Mutations in a minibinder against a DUF5667 domain-containing protein

The binder covered a largely hydrophobic helical face of the target, a DUF5667 domain-containing protein, together with a more polar loop beside it. All structures and binding outcomes here were computed, and none was measured experimentally.

Target sequence: MSSQLKFYNSPKVSERKFYIGERILPDHVFYPLLMIADKIILKVSTGNRKIYVKIRLADDRLYSAEMLLEKNQEGLALSTMTKSQKYLITAAQDFLGSSTKSDLVRKDLLIALEDNMTELEKCQKEFKNIDANPINDLLIESSVLIGQIKD

Starting binder, 92 residues: KKKTREERKEYYKKKFKDIIKLLKKILKKLKKKNKNGGGDFSEIIEEVEELIERLEYAIKSPNLPDIFSDPKAPDKLEMLKDLLLILLIALD

This is the structural model for those sequences.
């Protein structure tokens, strides 16, 4: 059974660990291949599927950032945290730009935004050497988008 | 001491050849979609071409076993191979 298929097709937003296979962190030599694969799947995804792919990628990046902080790689962690929340910001923008707004997608997206913001705030407190304040701009932008999604 | 340095080199060389083969198939499908107006794939095509070139160079490197000394690298390569197969299906 392919663990990558479960990764892309499982909208399990409330679970902390979605990734069943071995995780490839941004400091790994195989990471560029993963990034190209993510770019391709996003390019061919449309509508609500694209929103759920972005939710999954955001959660994956957040978990990777937490692991990078455990490895004391604060620069990569900050960059990865930024990428995580930007996936959700663009998913929110996709939702707001959609001509048909599903109540189920709205609910799942709001949960993902709020959960990711809560975890990013916790991660910010773990930085010892690098200023994690740039995350605050993303949190503010996300709060505005959450209000817009709610109507 | 299960495997010599040369045995590890040949193992990863074979695995990288498998990955390159899949990437070349993906590249062909991307170029077809780009030509047929399925979207603008020019940047991704260049990135895949660059990745293939880097992998082909790595196969020839005397340091190949040292670069991939991660004991979990075989599992990660199998996962990546599965991901590339999924992408081939999605590009049809």
């Amino acid at each position: 059974m392919s663990s990558q298929l479960k990764f892309y097709n499982s909208p399990k937003v409330s679970e902390r660990k979605f990734y069943i296979g071995e995780r490839i962190l941004p400091d790994h030599v195989f990471y560029p291949l993963l990034m190209i694969a993510d770019k391709i799947i996003l390019k061919v995804s449309t509508g609500n599927r694209k929103i759920y792919v972005k939710i999954r990628l955001a959660d994956d990046r957040l978990y990777s950032a937490e692991m990078l902080l455990e490895k004391n790689q604060e620069g990569l962690a900050l960059s990865t945290m930024t990428k995580s929340q930007k996936y959700l910001i663009t998913a929110a923008q996709d939702f707001l730009g959609s001509s048909t707004k599903s109540d189920l997608v709205r609910k799942d997206l709001l949960i993902a935004l709020e959960d990711n913001m809560t975890e990013l705030e916790k991660c910010q407190k773990e930085f010892k050497n690098i200023d994690a304040n740039p995350i605050n701009d993303l949190l503010i932008e996300s709060s505005v988008l959450i209000g817009q999604i709610k109507d | 001491k299960k495997k010599t340095r040369e045995e590890r080199k040949e193992y990863y060389k074979k695995k990288f050849k498998d990955i390159i083969k899949l990437l070349k198939k993906i590249l062909k499908k991307l170029k077809k979609k780009n030509k047929n107006g399925g979207g603008d794939f020019s940047e991704i095509i260049e990135e895949v071409e660059e990745l293939i070139e880097r992998l082909e160079y790595a196969i020839k490197s005397p340091n190949l076993p040292d670069i991939f000394s991660d004991p979990k690298a075989p599992d990660k390569l199998e996962m990546l191979k599965d991901l590339l197969l999924i992408l081939l299906i999605a590009l049809d």

In the starting model, the binder's first, second and fourth helices lay against target Phe30, Leu33, Ile36, Ala37 and Ile40. Binder Glu47 and Lys72 formed salt bridges with target Lys39 and Glu22, respectively. All mutations below were made in the binder.

1. L87Y was predicted to reduce affinity relative to the starting design. Leu87, on the fourth helix, had rested against target Ala37, Ile40 and Ile41, whereas the variant could not be placed reliably. A bulky ring with a polar hydroxyl probably suited this aliphatic patch poorly.

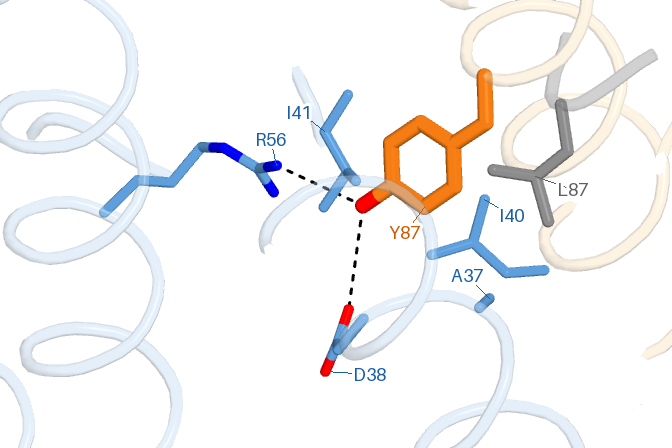
L87Y near target Ala37, Ile40 and Ile41, with the old side chain in gray, the new one in orange and target residues in blue. These views use one predicted model apiece and draw its polar contacts as dashes; some don't hold up in repeat predictions, and the text doesn't count them.

2. With L30Y, D82S and L87V, predicted affinity fell sharply below that of the starting design. Binder Leu30 and Leu87 had both contacted target Ile40, while Asp82 had no consistent partner. No dependable complex emerged. Enlarging one leucine and shortening the other may have spoiled the fit around Ile40.

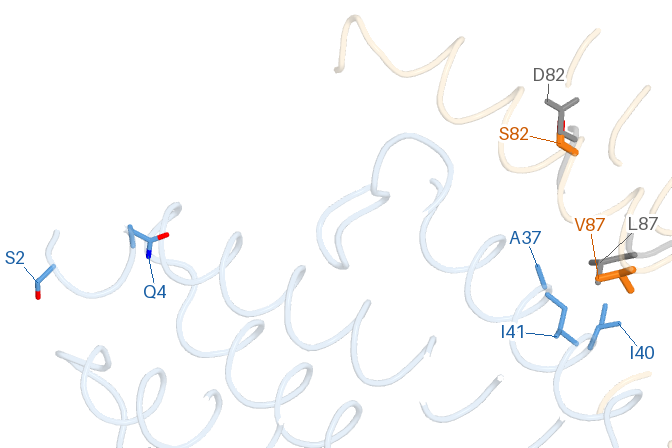
L87V and D82S, with target Gln4, Ala37, Ile40 and Ile41.

3. The L51A, I67V and L80M variant was expected to bind less avidly than the starting design. Ala51 only grazed target Leu33 and Ile36, which leucine had covered, and Val67 lost a faint contact with target Val29. Met80 kept target Phe30 and Leu33 but exchanged Ile24 for Leu34. Binder Asp70 also lost its hydrogen bond to target His28. Thinner hydrophobic packing plausibly contributed to the decline.

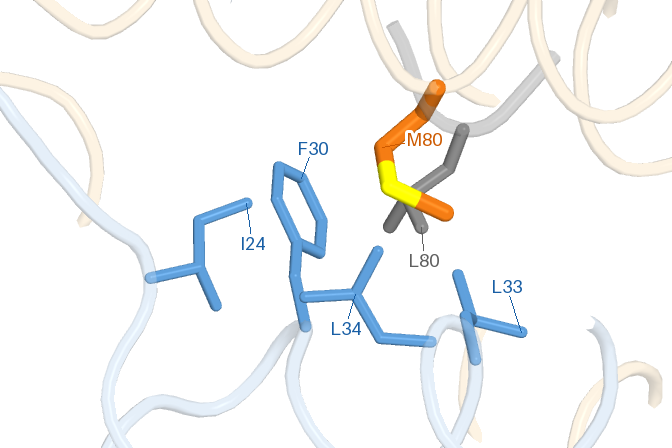
L80M beside target Ile24, Phe30, Leu33 and Leu34.

4. D40Q, R54Y, A73S and L80E together were predicted to reduce affinity greatly, and left the binding orientation uncertain. Binder Asp40 had made a backbone hydrogen bond to target Lys43, Arg54 had brushed Pro32, and Ala73 had lain against Phe30. Placing a carboxylate at position 80, among target Ile24, Phe30 and Leu33, was a likely cost, although it was not tested alone.

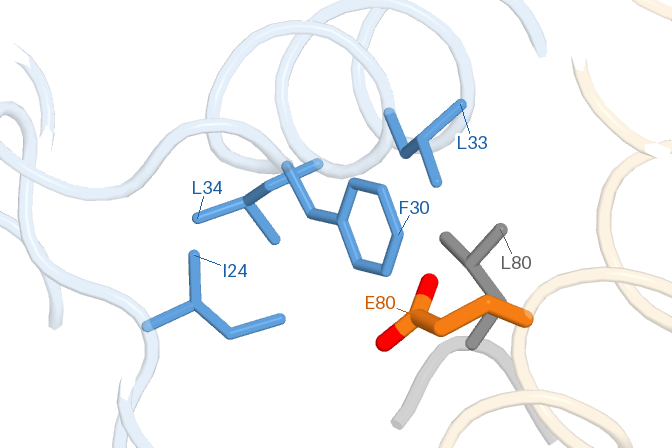
L80E among target Ile24, Phe30, Leu33 and Leu34.

5. With F41M, K76L, I86T and L87Q, computed affinity decreased relative to the starting design. Binder Phe41 had contacted target Lys43 and Val44, while Ile86 had no regular partner. Lys76 had stretched along target Glu22, Ile24 and Phe30 and hydrogen-bonded to His28, a bond unavailable to a leucine side chain. Gln87 introduced a polar amide where leucine had met a nonpolar surface. No reliable pose was available to separate these effects.

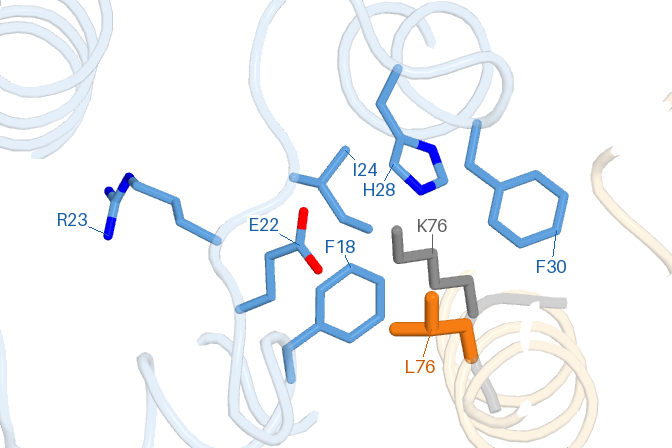
K76L near target Glu22, Ile24, His28 and Phe30.

6. The M79Q variant was predicted to bind more avidly than the starting design. Met79, on the fourth helix, had leaned on target Tyr19 and Ile24. Glutamine instead lay against Gly21 and Glu22 and hydrogen-bonded to the Glu22 backbone, suggesting that this loop rewarded a polar partner of similar length. The variant became the best design so far.

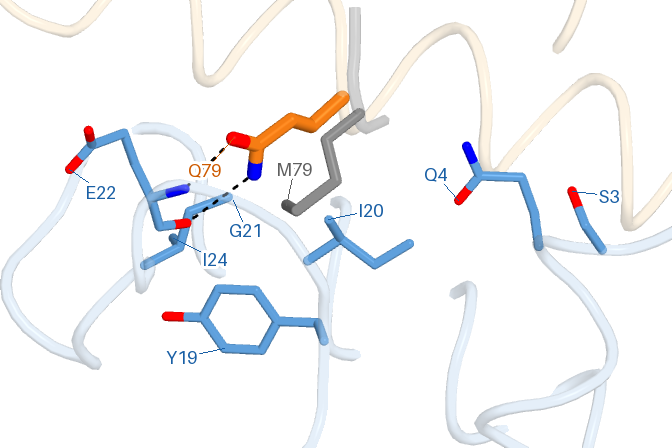
M79Q beside target Tyr19, Gly21, Glu22 and Ile24.

7. I44L, L51N, L80K and L83I were predicted to leave affinity far below that of the best design so far. Binder Ile44 had contacted target Lys39, Ile40 and Lys43, and Leu83 had contacted Tyr8 and Ala37. Those substitutions preserved hydrophobicity, but Asn51 and Lys80 replaced leucines flanking target Leu33 with polar and charged groups. Burying these would be costly, which may explain why no convincing complex was obtained.

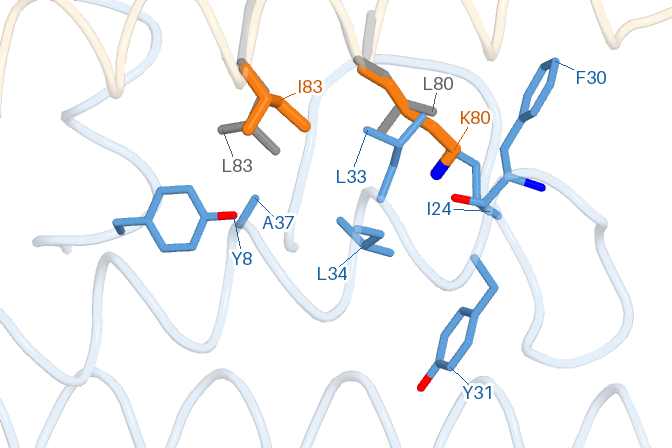
L80K and L83I laid onto the earlier design's pose, with target Tyr8, Phe30, Leu33 and Ala37.

8. With L30I, D75I and I86W, predicted affinity roughly matched that of the best design so far. Ile75 removed a negative charge near target Glu22 and packed against that residue. However, binder Ile30 made weaker contact with target Ile40, and Trp86 gave up target Leu5 for a glancing contact with Arg16. Gains and losses may have cancelled, and the mutations were not retained.

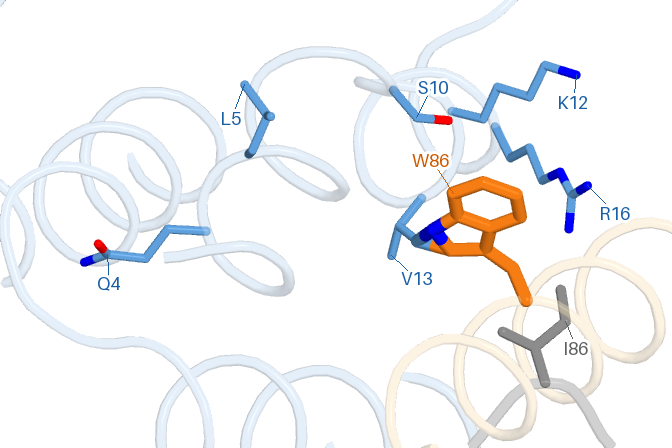
I86W near target Leu5 and Arg16.

9. The V48L, D75M, L77I and I86Q variant was expected to bind more avidly than the best design so far. The longer Leu48 settled against target Ile36, which valine had scarcely reached. Met75 removed the like charge near target Glu22, and Ile77 maintained contact with Phe30. Gln86 added contacts with target Lys6 and Tyr8 and hydrogen bonds involving Leu5 and Asn9, although binder Gln79 lost its bond to the Glu22 backbone. No single mutation could be credited, and all four were carried forward.

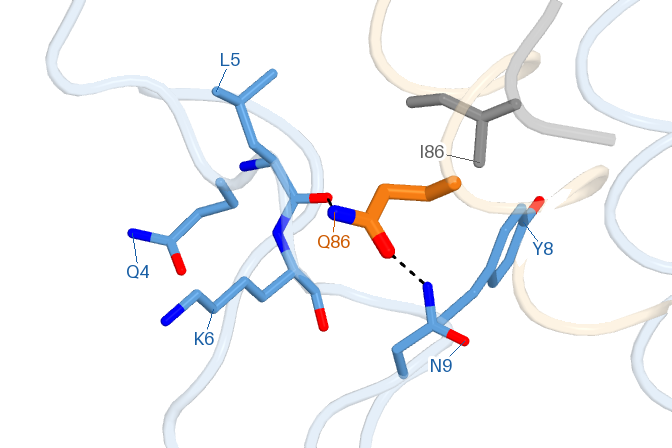
I86Q with target Leu5, Lys6, Tyr8 and Asn9.

10. L23K, L48R, K76S and Q79L were predicted to weaken binding severely compared with the best design so far, and gave no trustworthy pose. Binder Leu23 and Leu48 had covered target Leu33 and Ile36, unpromising sites for positive charges. Serine lacked the reach of Lys76, and leucine could not reproduce the hydrogen bond that Gln79 still made to target Glu22. Any of these changes could have contributed.

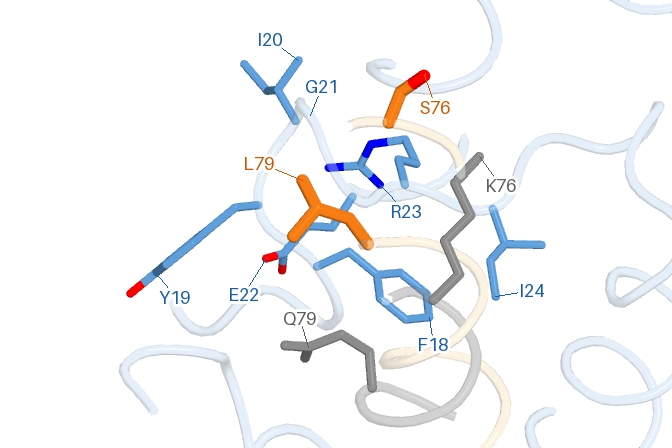
K76S and Q79L laid onto the earlier design's pose, with target Phe18, Glu22 and Ile24.

11. With L55Y, computed affinity stayed about level with the best design so far. Leu55, on the second helix, had only skimmed target Leu33, whereas tyrosine packed against it and hydrogen-bonded to the Val29 backbone. Binder Gln79 regained its bond to the target Glu22 backbone, but Phe68 lost target Val29 and Phe30, perhaps offsetting the gains. The mutation was not adopted here.

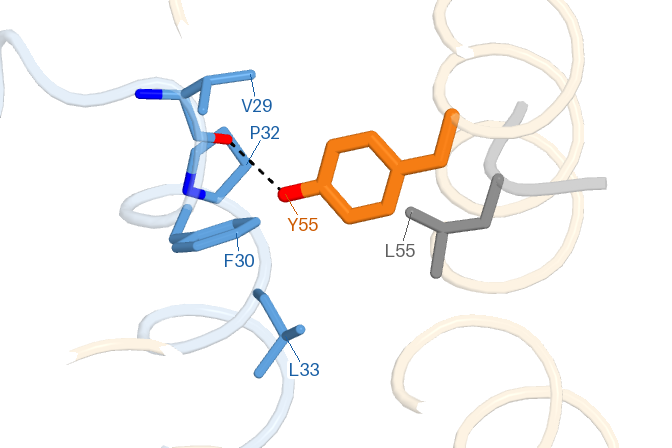
L55Y beside target Val29 and Leu33.

12. The L80M variant was predicted to bind less avidly than the best design so far. Methionine added target Phe30 to the existing Leu33 contact. However, binder Lys76 lost target Ile24 and Phe30, and Asp70 lost its bond to His28. Other contacts appeared elsewhere, so the changes did not clearly explain the decline.

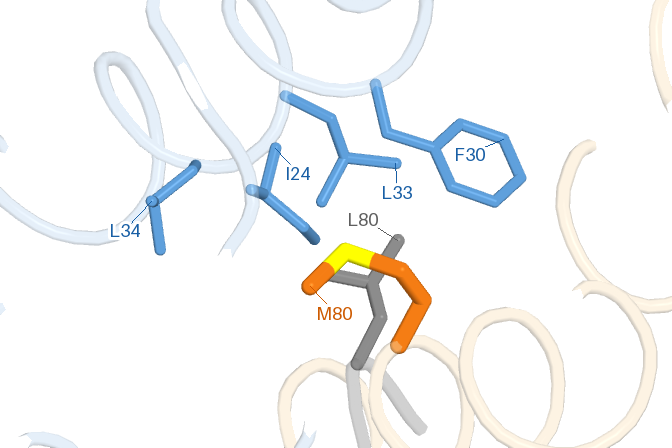
L80M with target Ile24, Phe30, Leu33 and Leu34.

13. Q79N, L80F and A90M were predicted to reduce affinity relative to the best design so far. Phe80 spread across target Ile24, Phe30, Leu33 and Leu34, and Met90 reached Leu5 and Ile41. Asn79, one methylene shorter than glutamine, no longer engaged the target loop, and binder Leu91 lost target Val44. The added hydrophobic contacts apparently did not compensate.

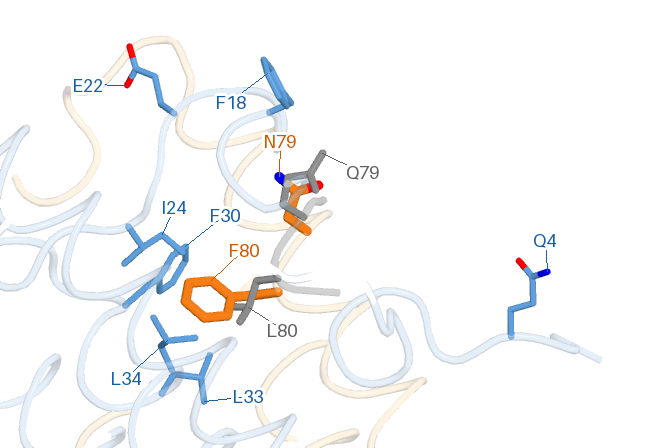
L80F and Q79N, with target Phe18, Glu22, Phe30 and Leu33.

14. With D70L, E78M and D82P, predicted affinity dropped far below that of the best design so far. Leu70 forfeited the hydrogen bond to target His28, and position 78 remained without a steady partner. Pro82 contacted target Gln4, but proline, lacking a backbone NH, may have distorted the fourth helix. Binder Phe68 also lost target Val29 and Phe30.

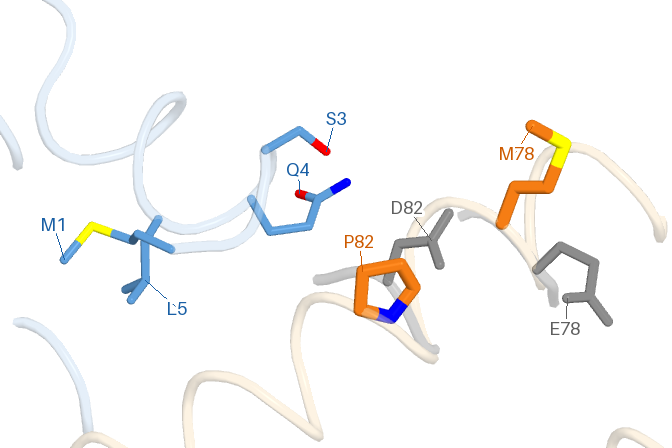
D82P and E78M near target Gln4 and Leu5.

15. The L55Y, M75E and L80M variant was expected to bind more avidly than the best design so far. Tyr55 hydrogen-bonded to the target Val29 backbone, Met80 contacted Ile24, Phe30, Leu33 and Leu34, and Gln79 recovered its bond to the Glu22 backbone. Glu75, like methionine, only brushed target Glu22, so its contacts explained little. The bond from Asp70 to target His28 was lost. Neither L55Y nor L80M had helped alone, implying either a combined effect or a contribution from M75E. All three were retained.

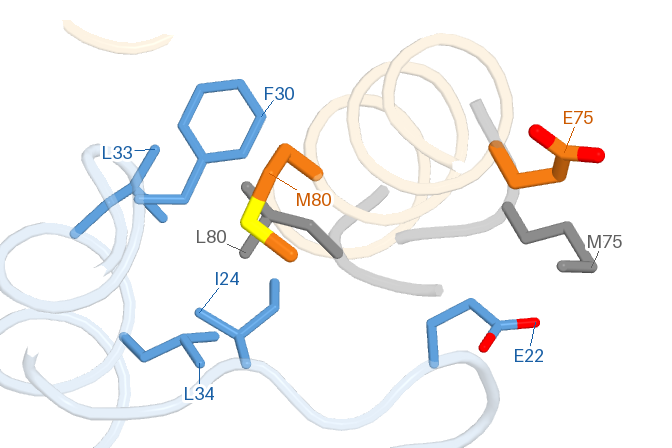
L80M and M75E, with target Glu22, Ile24, Phe30, Leu33 and Leu34.

16. F16V, E75K and Q79M were predicted to lower affinity relative to the best design so far. Val16 no longer reached target Phe30, and Lys75 formed no salt bridge with Glu22 despite its opposite charge. Met79 returned to target Tyr19 and gave up the Glu22 backbone bond, consistent with the preference for glutamine in variant 6.

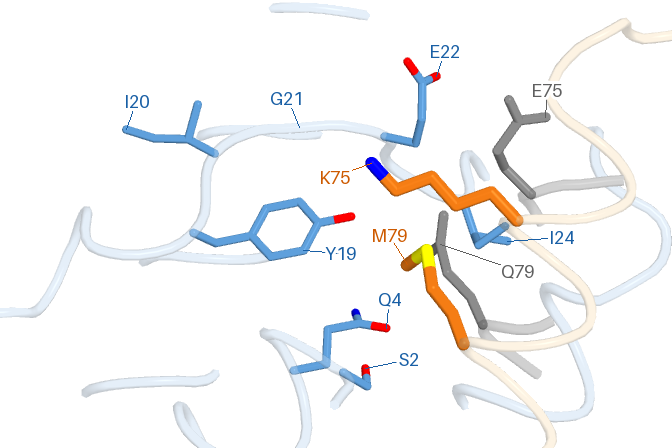
Q79M and E75K near target Tyr19, Gly21 and Glu22.

Variant 15 was the best design overall, with a confidently modelled interface and far better predicted binding than the start. It carried V48L, L55Y, D75E, L77I, M79Q, L80M and I86Q, although the earlier Gln86 contacts were not evident in its model.

Final binder: KKKTREERKEYYKKKFKDIIKLLKKILKKLKKKNKNGGGDFSEIIEELEELIERYEYAIKSPNLPDIFSDPKAPEKIEQMKDLLLQLLIALD

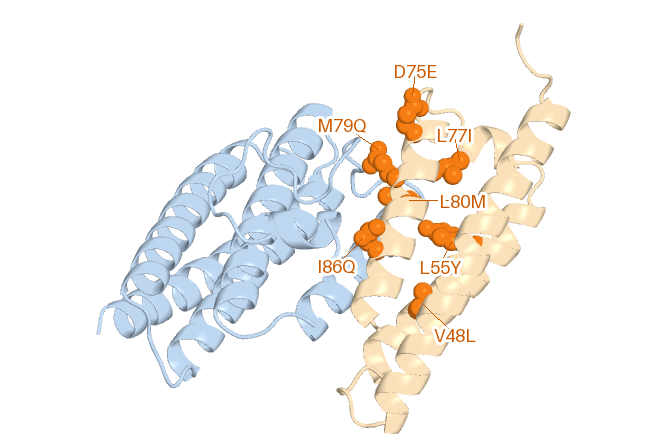
The final complex, with the target in pale blue, the binder in pale orange and side chains that differ from the start as orange spheres.

The predictions favored hydrophobic coverage of the target helix: binder Phe16 and Ile77 on target Phe30, Leu23 and Leu51 on Leu33, Leu48 on Ile36, and Leu30, Ile44 and Leu87 around Ile40. Position 80 suited leucine or, depending on accompanying mutations, methionine. At the polar margin, the clearest preference was glutamine at position 79, long enough to hydrogen-bond to target Glu22. Lys76 lay along the same loop, while binder Glu47 and Lys72 maintained their salt bridges. The predictions disfavored tyrosine at position 87 and, on the evidence of combined mutations only, charged or polar groups on the hydrophobic face, smaller side chains at positions 16, 51 and 79, and proline within the fourth helix.